# Nanobody design against a translation elongation factor-like protein

The target, a translation elongation factor-like protein from Anaerolineaceae: MEGKKVGEVVHYYDRISVAVIDVRGALKIGDTVHFLGHGSDFQQSISSMQIENEPILQANLGDMIALKTIKPVKRGTTLYVITD

The starting nanobody, numbered sequentially: QVQLVESGGGLVQAGGSLRLACIASGRTLSRYAMAWFRQAPGKEREFVAAITLRRENTYYGESVKGRFTISRDNAKNTVYLQMNRLKPEDTAVYFCAAGLYFSKEDPGDDGVDFWGQGTQVTVSS

Predicted complex (target, then binder):
């Protein structure tokens, strides 16, 4: 199932399992996202997002967010939102 | 290329105050979160304070919380560290840092993209 590209991983904090995402399209709590590339190919729900260490419910083009991941991801990994 | 130049260090008696400044090149303050780190002789570099880019949220290392204040002045391309009630344990080289994200939960230096050269702060007893 094809998804809409919404961002790219620019940094990863391994100890706390947090990816920093350069957002290129709309994201919100509850979306299912696909991490693809650089050895990653998995999906997860977005259960929490932060901008500048504050929780947010949605993110848009130009935001730099922190997102907790179920697996490590490398810089350059692309993020897609899966649509029905 | 980002360049960061610190100033305002010096010798001060315990209980005194200093204000450090970090002048950033170009549009650094519009693109990066900013932080201060410090390194005492023979010790590992330690997180001091950070200020986020858009919301200007601030957070501090436990040893300086309540005594130090980070701030920014975008018109002057400058980040400040106001240091009050200084102690001999605050003696260190203080570094300005720029990065895309400084974690509140794990405030290490692995998020730093650019460092300043550092300014010495010495607190006498």
């Amino acid at each position: 199932m094809e998804g809409k590209k919404v961002g790219e991983v620019v940094h990863y904090y391994d100890r706390i399992s947090v990816a920093v995402i350069d957002v290129r399209g709309a994201l919100k709590i509850g979306d299912t996202v696909h991490f693809l590339g650089h050895g990653s190919d998995f999906q997860q729900s977005i259960s929490s997002m932060q901008i500048e260490n504050e929780p947010i419910l949605q993110a848009n083009l130009g935001d730099m967010i922190a997102l907790k991941t179920i697996k490590p991801v490398k810089r350059g990994t692309t993020l897609y939102v899966i649509t029905d | 290329q980002v360049q960061l130049v610190e100033s305002g260090g010096g010798l001060v008696q315990a209980g005194g105050s200093l204000r450090l400044a970090c002048i950033a090149s170009g549009r650094t303050l519009s693109r990066y979160a900013m932080a201060w780190f410090r390194q005492a002789p023979g010790k590992e570099r330690e997180f001091v304070a950070a200020i986020t880019l858009r919301r200007e949220n601030t957070y501090y290392g436990e040893s300086v919380k309540g005594r130090f204040t980070i701030s920014r002045d975008n018109a002057k391309n400058t980040v400040y560290l106001q240091m009050n009630r200084l102690k001999p344990e605050d003696t260190a080289v203080y570094f300005c840092a720029a990065g895309l994200y400084f974690s509140k939960e794990d405030p290490g230096d692995d998020g730093v993209d650019f460092w300043g050269q550092g300014t010495q702060v010495t607190v006498s007893s």

All structures and binding outcomes here were computed, not measured.

## Trial 1

S103P changed CDR3 of the starting design, which could not be reliably placed on the target. It was a predicted gain for binding, and the variant became the incumbent. P103 rested against target Y13 and I16. Proline probably stiffened the loop while offering these residues a nonpolar ring.

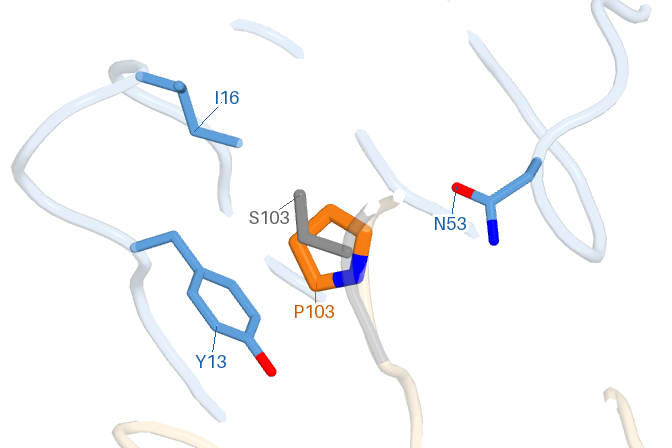
S103P (old side chain gray, new orange) with target Y13, I16 and N53 (blue). Only one of the repeated predictions is pictured each time, with dashes for its possible hydrogen bonds; some don't hold up in repeat predictions, and the text doesn't count them.

## Trial 2

L29I altered a CDR1 residue without consistent target contact. Taken alone, it was predicted to loosen binding and was dropped. I29 also stayed clear, but binder D110 lost its backbone hydrogen bond to target H11, suggesting an indirect effect.

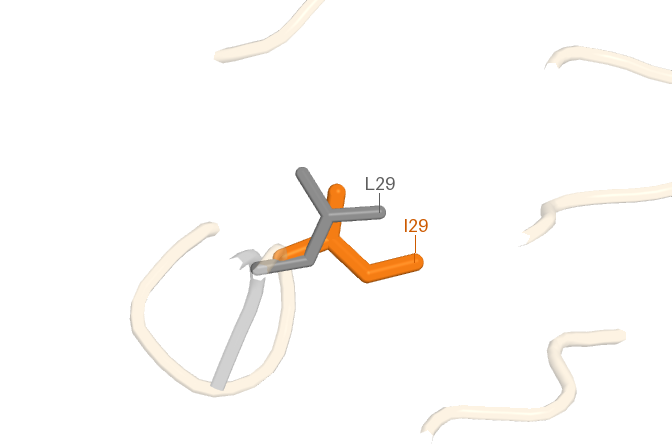
L29I, with no target residue close enough to draw.

## Trial 3

F102W and D110Y replaced CDR3 residues whose backbones hydrogen-bonded to target N53 and H11, respectively. The variant performed worse than the incumbent in the predictions. Both bonds disappeared, and binder Y101 lost contact with target N53 and I65. The larger rings may have displaced the loop.

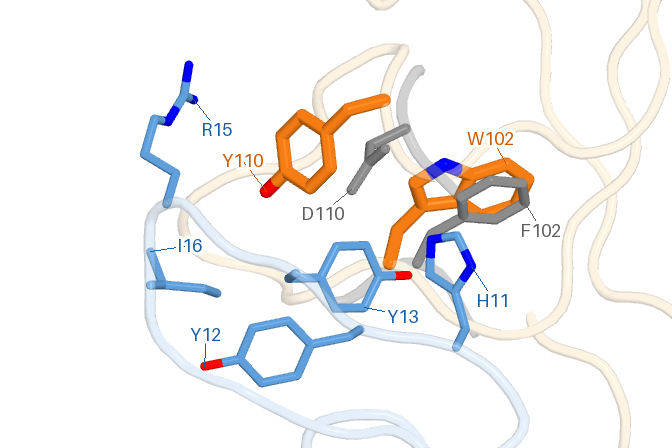
F102W and D110Y near target H11, Y13, R15 and I16.

## Trial 4

D106Q and D110V removed CDR3 charges: D106 had formed a salt bridge with target R15, and D110 had met target H11 and Y13. Predicted affinity fell sharply, and no reliable complex emerged. Neutral glutamine cannot form that bridge, though valine may share responsibility.

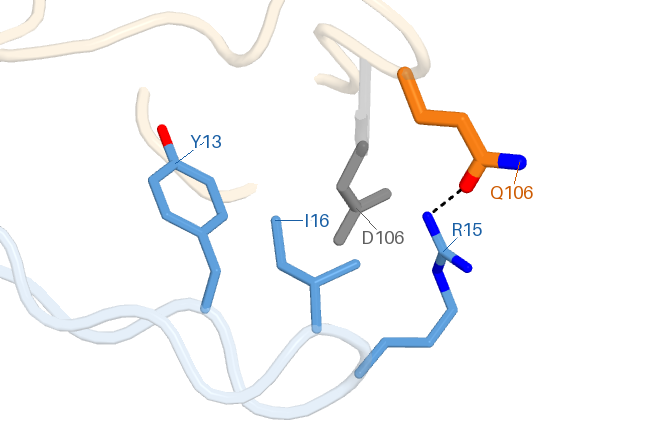
D106Q near target Y13, R15 and I16.

## Trial 5

L53A shortened a CDR2 residue that grazed target E52. Y101M replaced a CDR3 ring that lay against target V20, E52, N53, I65 and A66 and hydrogen-bonded to the N53 backbone. The pair was a predicted loss for binding. M101 retained nonpolar contacts, but hydrogen bonds to target N53 vanished from binder positions 59, 101 and 102, plausibly because methionine lacks tyrosine's shape and hydroxyl.

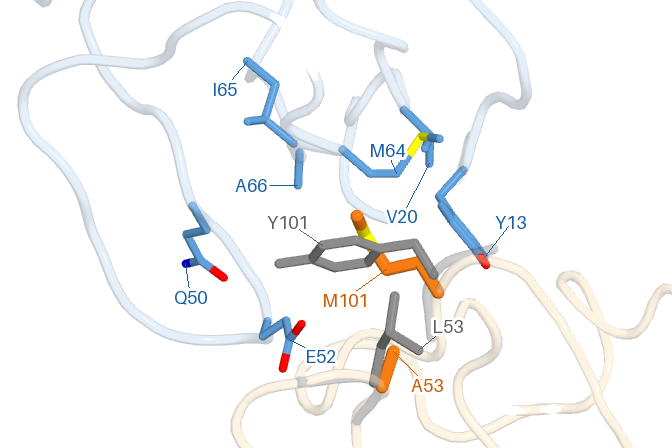
L53A and Y101M near target V20, E52, M64, I65 and A66.

## Trial 6

E56D and Y59R changed CDR2, where E56 brushed target E52 and Y59 hydrogen-bonded to target N53. In CDR3, Y101D replaced the central ring, and G111R a glycine skimming target H11 and Y13. The variant was expected to bind far less tightly than the incumbent and had no dependable placement. Aspartate likely suited the nonpolar patch beneath Y101 poorly, but no change was isolated.

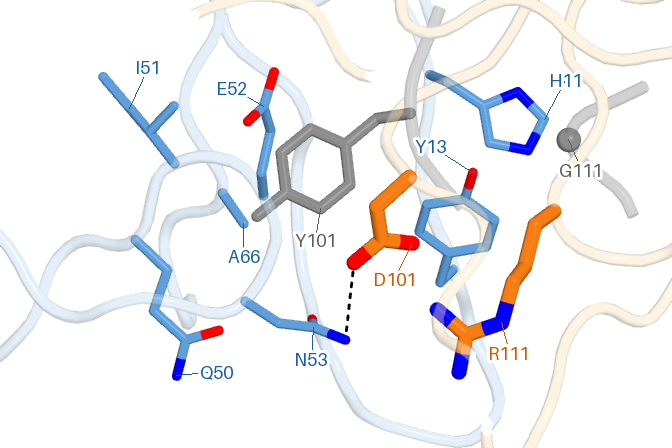
Y101D and G111R near target H11, Y13, E52 and N53.

## Trial 7

E56M and Y59R revisited those CDR2 positions, alongside CDR3 changes L100A and P103R. L100 had covered target V10 and M64, and P103 target Y13 and I16. The modelled variant performed far worse than the incumbent, with no settled binding mode. Losing nonpolar cover at both sites was a plausible contributor.

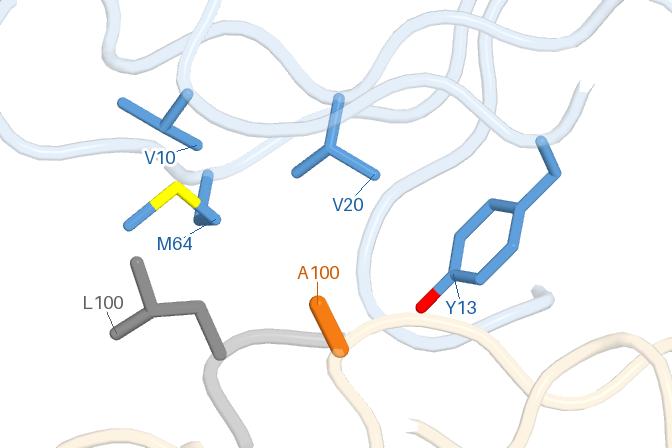
L100A near target V10, Y13, V20 and M64.

## Trial 8

Y59N and D110P replaced the binder's hydrogen-bond partners for target N53 and H11. Predicted affinity was reduced. N59 no longer reached the target and P110 only grazed H11, although binder R31 gained a salt bridge with target D22. Asparagine was probably too short, and proline has no backbone NH to donate.

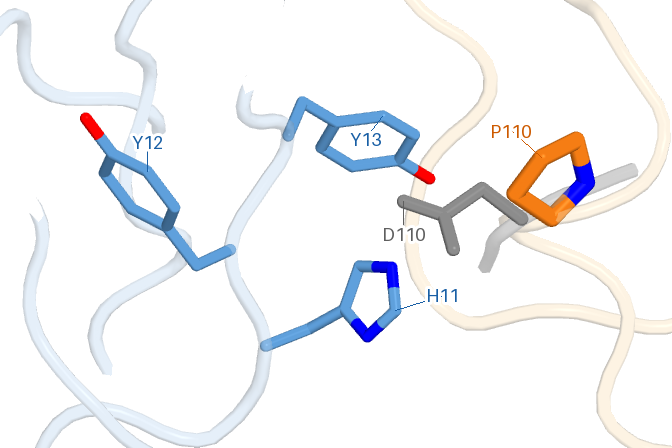
D110P near target H11, Y12 and Y13.

## Trial 9

L53F, R54T and N57S altered the CDR2 segment along target E52, to which R54 and N57 hydrogen-bonded. Y101P replaced the tyrosine whose backbone bonded to target Y13. Together they were a large predicted loss, leaving the binder's placement uncertain. Proline removed both ring and backbone NH, though CDR2 may also have suffered.

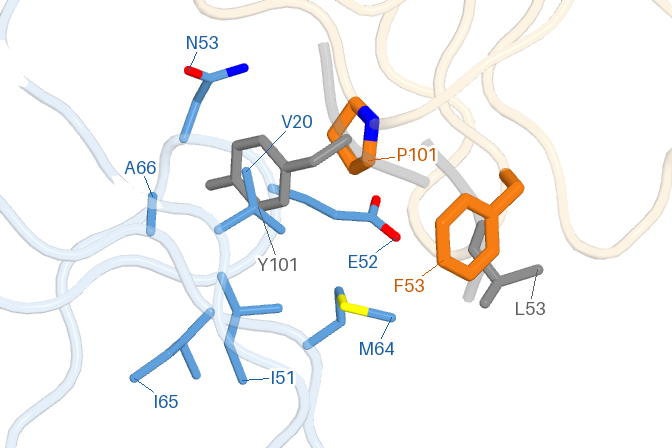
L53F and Y101P near target V20, E52, N53 and I65.

## Trial 10

D113E lengthened a CDR3 side chain that lightly touched target R75. On its own, it was expected to weaken binding relative to the incumbent. No reliable complex emerged, which so marginal a contact did not explain.

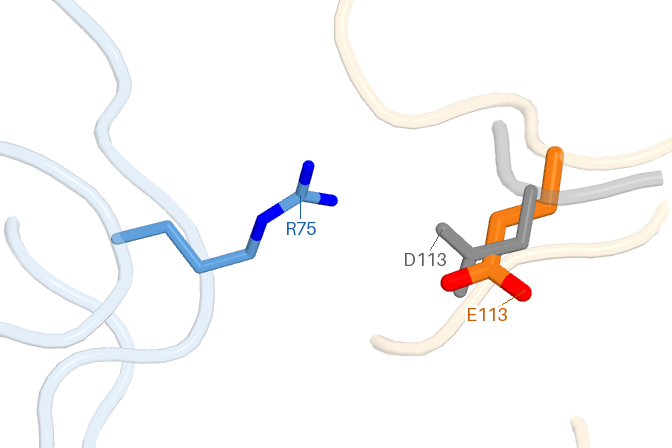
D113E near target R75.

## Trial 11

L53A and E105D shortened binder side chains that grazed target E52 and lay against target I16, respectively. The variant outperformed the incumbent in the predictions and replaced it. Both contacts persisted, while binder Y101 exchanged a contact with target N53 for M64 and binder Y59 lost its hydrogen bond. The loops may have settled more favorably. This result also made Y101M the likelier liability in trial 5.

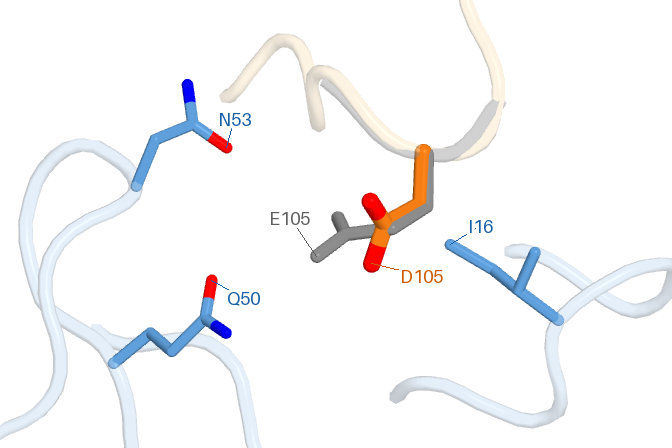
E105D near target I16, Q50 and N53.

## Trial 12

R54K changed a CDR2 residue whose backbone bonded to target E52, and P107T a CDR3 residue without lasting target contact. Predicted affinity improved, and both were carried forward. K54 kept the backbone bond and T107 stayed clear, so their contacts did not explain the gain.

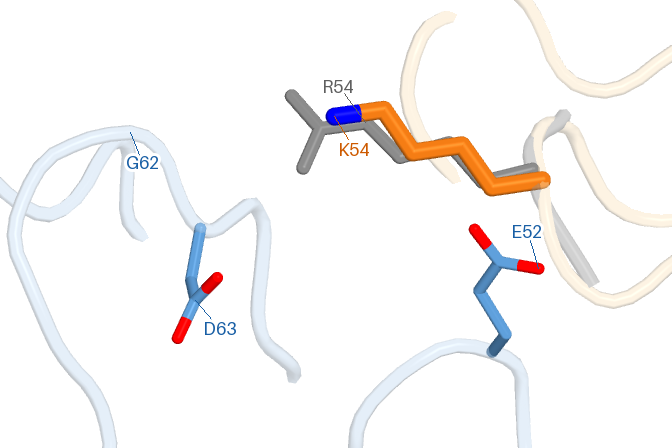
R54K near target E52, G62 and D63.

## Trial 13

E56R reversed a binder charge at the edge of target E52. Y101V shrank the tyrosine, which now also reached target I51 and the E52 backbone. The pair was a large predicted loss for binding. R56 still only grazed E52, while V101 retained just V20 and the backbone bond to Y13. Valine was probably too small to span the site.

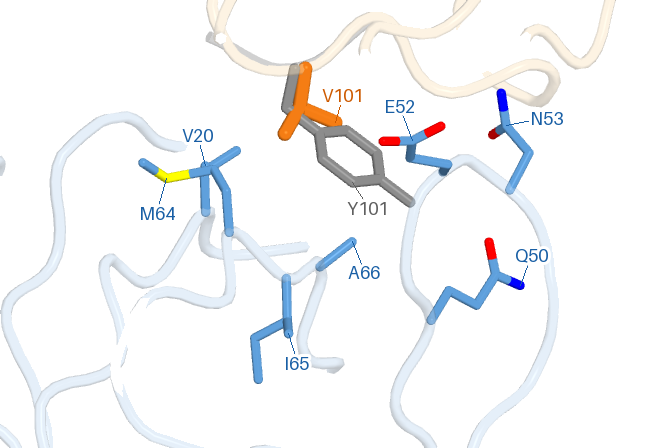
Y101V near target V20, E52, N53, M64 and I65.

## Trial 14

A53R and N57H changed CDR2 residues beside target E52, with N57 also bonding to target E54. Y101S and D106Q removed CDR3's central ring and its salt bridge to target R15. The variant was expected to bind far less tightly than the incumbent and could not be placed reliably. Losing both CDR3 anchors was a likely, though unisolated, cause.

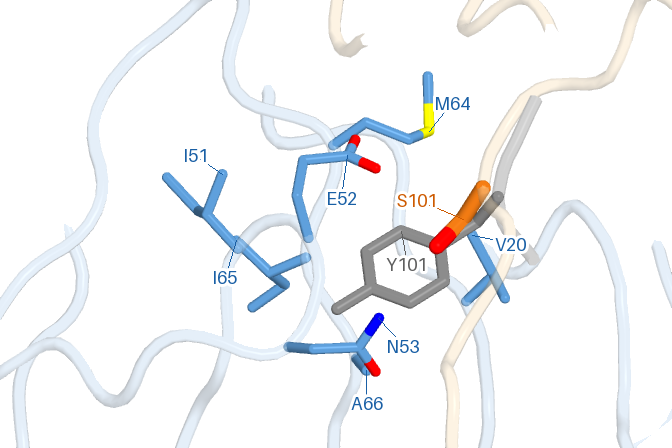
Y101S near target V20, I51, E52, N53 and I65.

## Trial 15

A53S and R55Q changed CDR2, where A53 brushed target E52 and R55 formed a salt bridge with target E54. The modelled variant performed worse than the incumbent. S53 gained a hydrogen bond to E52, but the bridge disappeared, as did binder N57's bond to E54 and binder Y101's contacts with E52. Positive charge probably suited this acidic loop better.

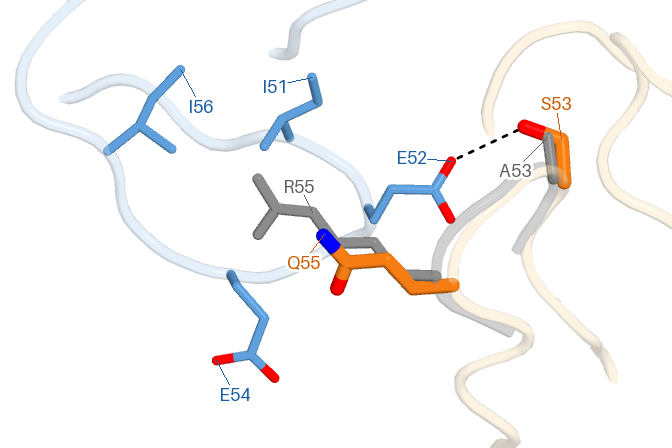
A53S and R55Q near target I51, E52, E54 and I56.

## Trial 16

Y101F, K104E, D105K and D110S changed CDR3 residues touching the target's V20 patch, N53, I16 and H11, respectively. Predicted affinity dropped steeply. E104 and K105 kept their partners, and S110 bonded to H11 but left Y13. F101 lost target I51, M64 and I65 and the hydrogen bonds to the E52 and N53 backbone. The missing hydroxyl probably mattered, although the charge changes confounded the comparison.

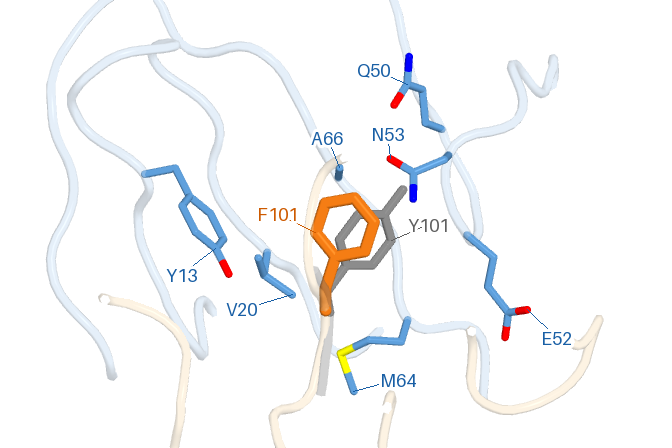
Y101F near target V20, E52, N53, M64 and A66.

## Trial 17

L29I in CDR1 accompanied G99M, L100Y and D113E in CDR3. Of the old residues, only L100 consistently touched the target, at V10 and M64. The combination was a predicted gain and became the incumbent. Y100 covered the same residues, M99 brushed target Y13, and E113 formed a salt bridge with target R75. Binder A53 and Y59 gained hydrogen bonds to target E52 and N53. Since L29I and D113E had each lost alone, their effects may have depended on the surrounding sequence, or been outweighed by the other changes.

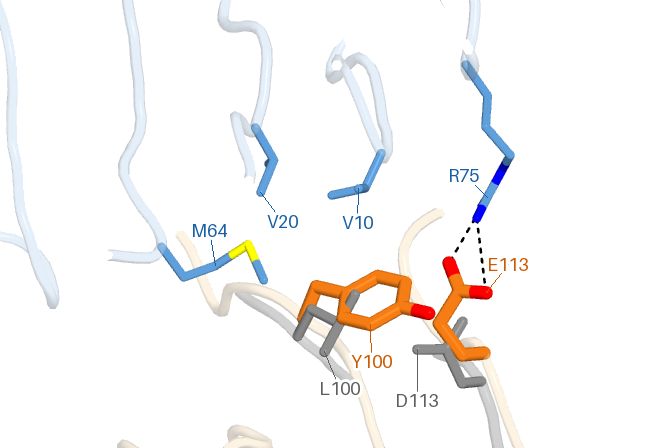
L100Y and D113E near target V10, V20, M64 and R75.

## The resulting design

The best design combined L29I, L53A, R54K, G99M, L100Y, S103P, E105D, P107T and D113E. It was predicted to bind far better than the start, with a confidently modelled interface.

Its sequence: QVQLVESGGGLVQAGGSLRLACIASGRTISRYAMAWFRQAPGKEREFVAAITAKRENTYYGESVKGRFTISRDNAKNTVYLQMNRLKPEDTAVYFCAAMYYFPKDDTGDDGVEFWGQGTQVTVSS

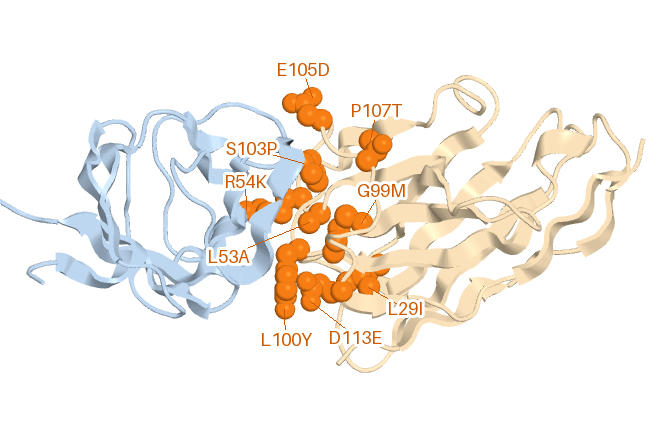
The final complex, with the target pale blue, the binder pale orange and changed side chains as orange spheres.

## What the target wants

The predictions favored tyrosine at binder position 101, covering target V20, I51, I65 and A66 while hydrogen-bonding to the E52–N53 loop. Every variant replacing it lost, though always with other changes present. Beside it, they favored proline at 103 against target Y13 and I16, and a large hydrophobic residue at 100 over target V10 and M64.

Around this core, the preferred binder carried D106 for target R15, D110 for target H11 and Y13, and, depending on context, E113 for target R75. Its CDR2 held target E52 largely through backbone hydrogen bonds, with R55 and N57 along that acidic loop and Y59 reaching target N53.

The predictions argued against replacing Y101, neutralizing R55 or D106, and substituting D110. Even conservative changes needed judging in the sequence that would carry them.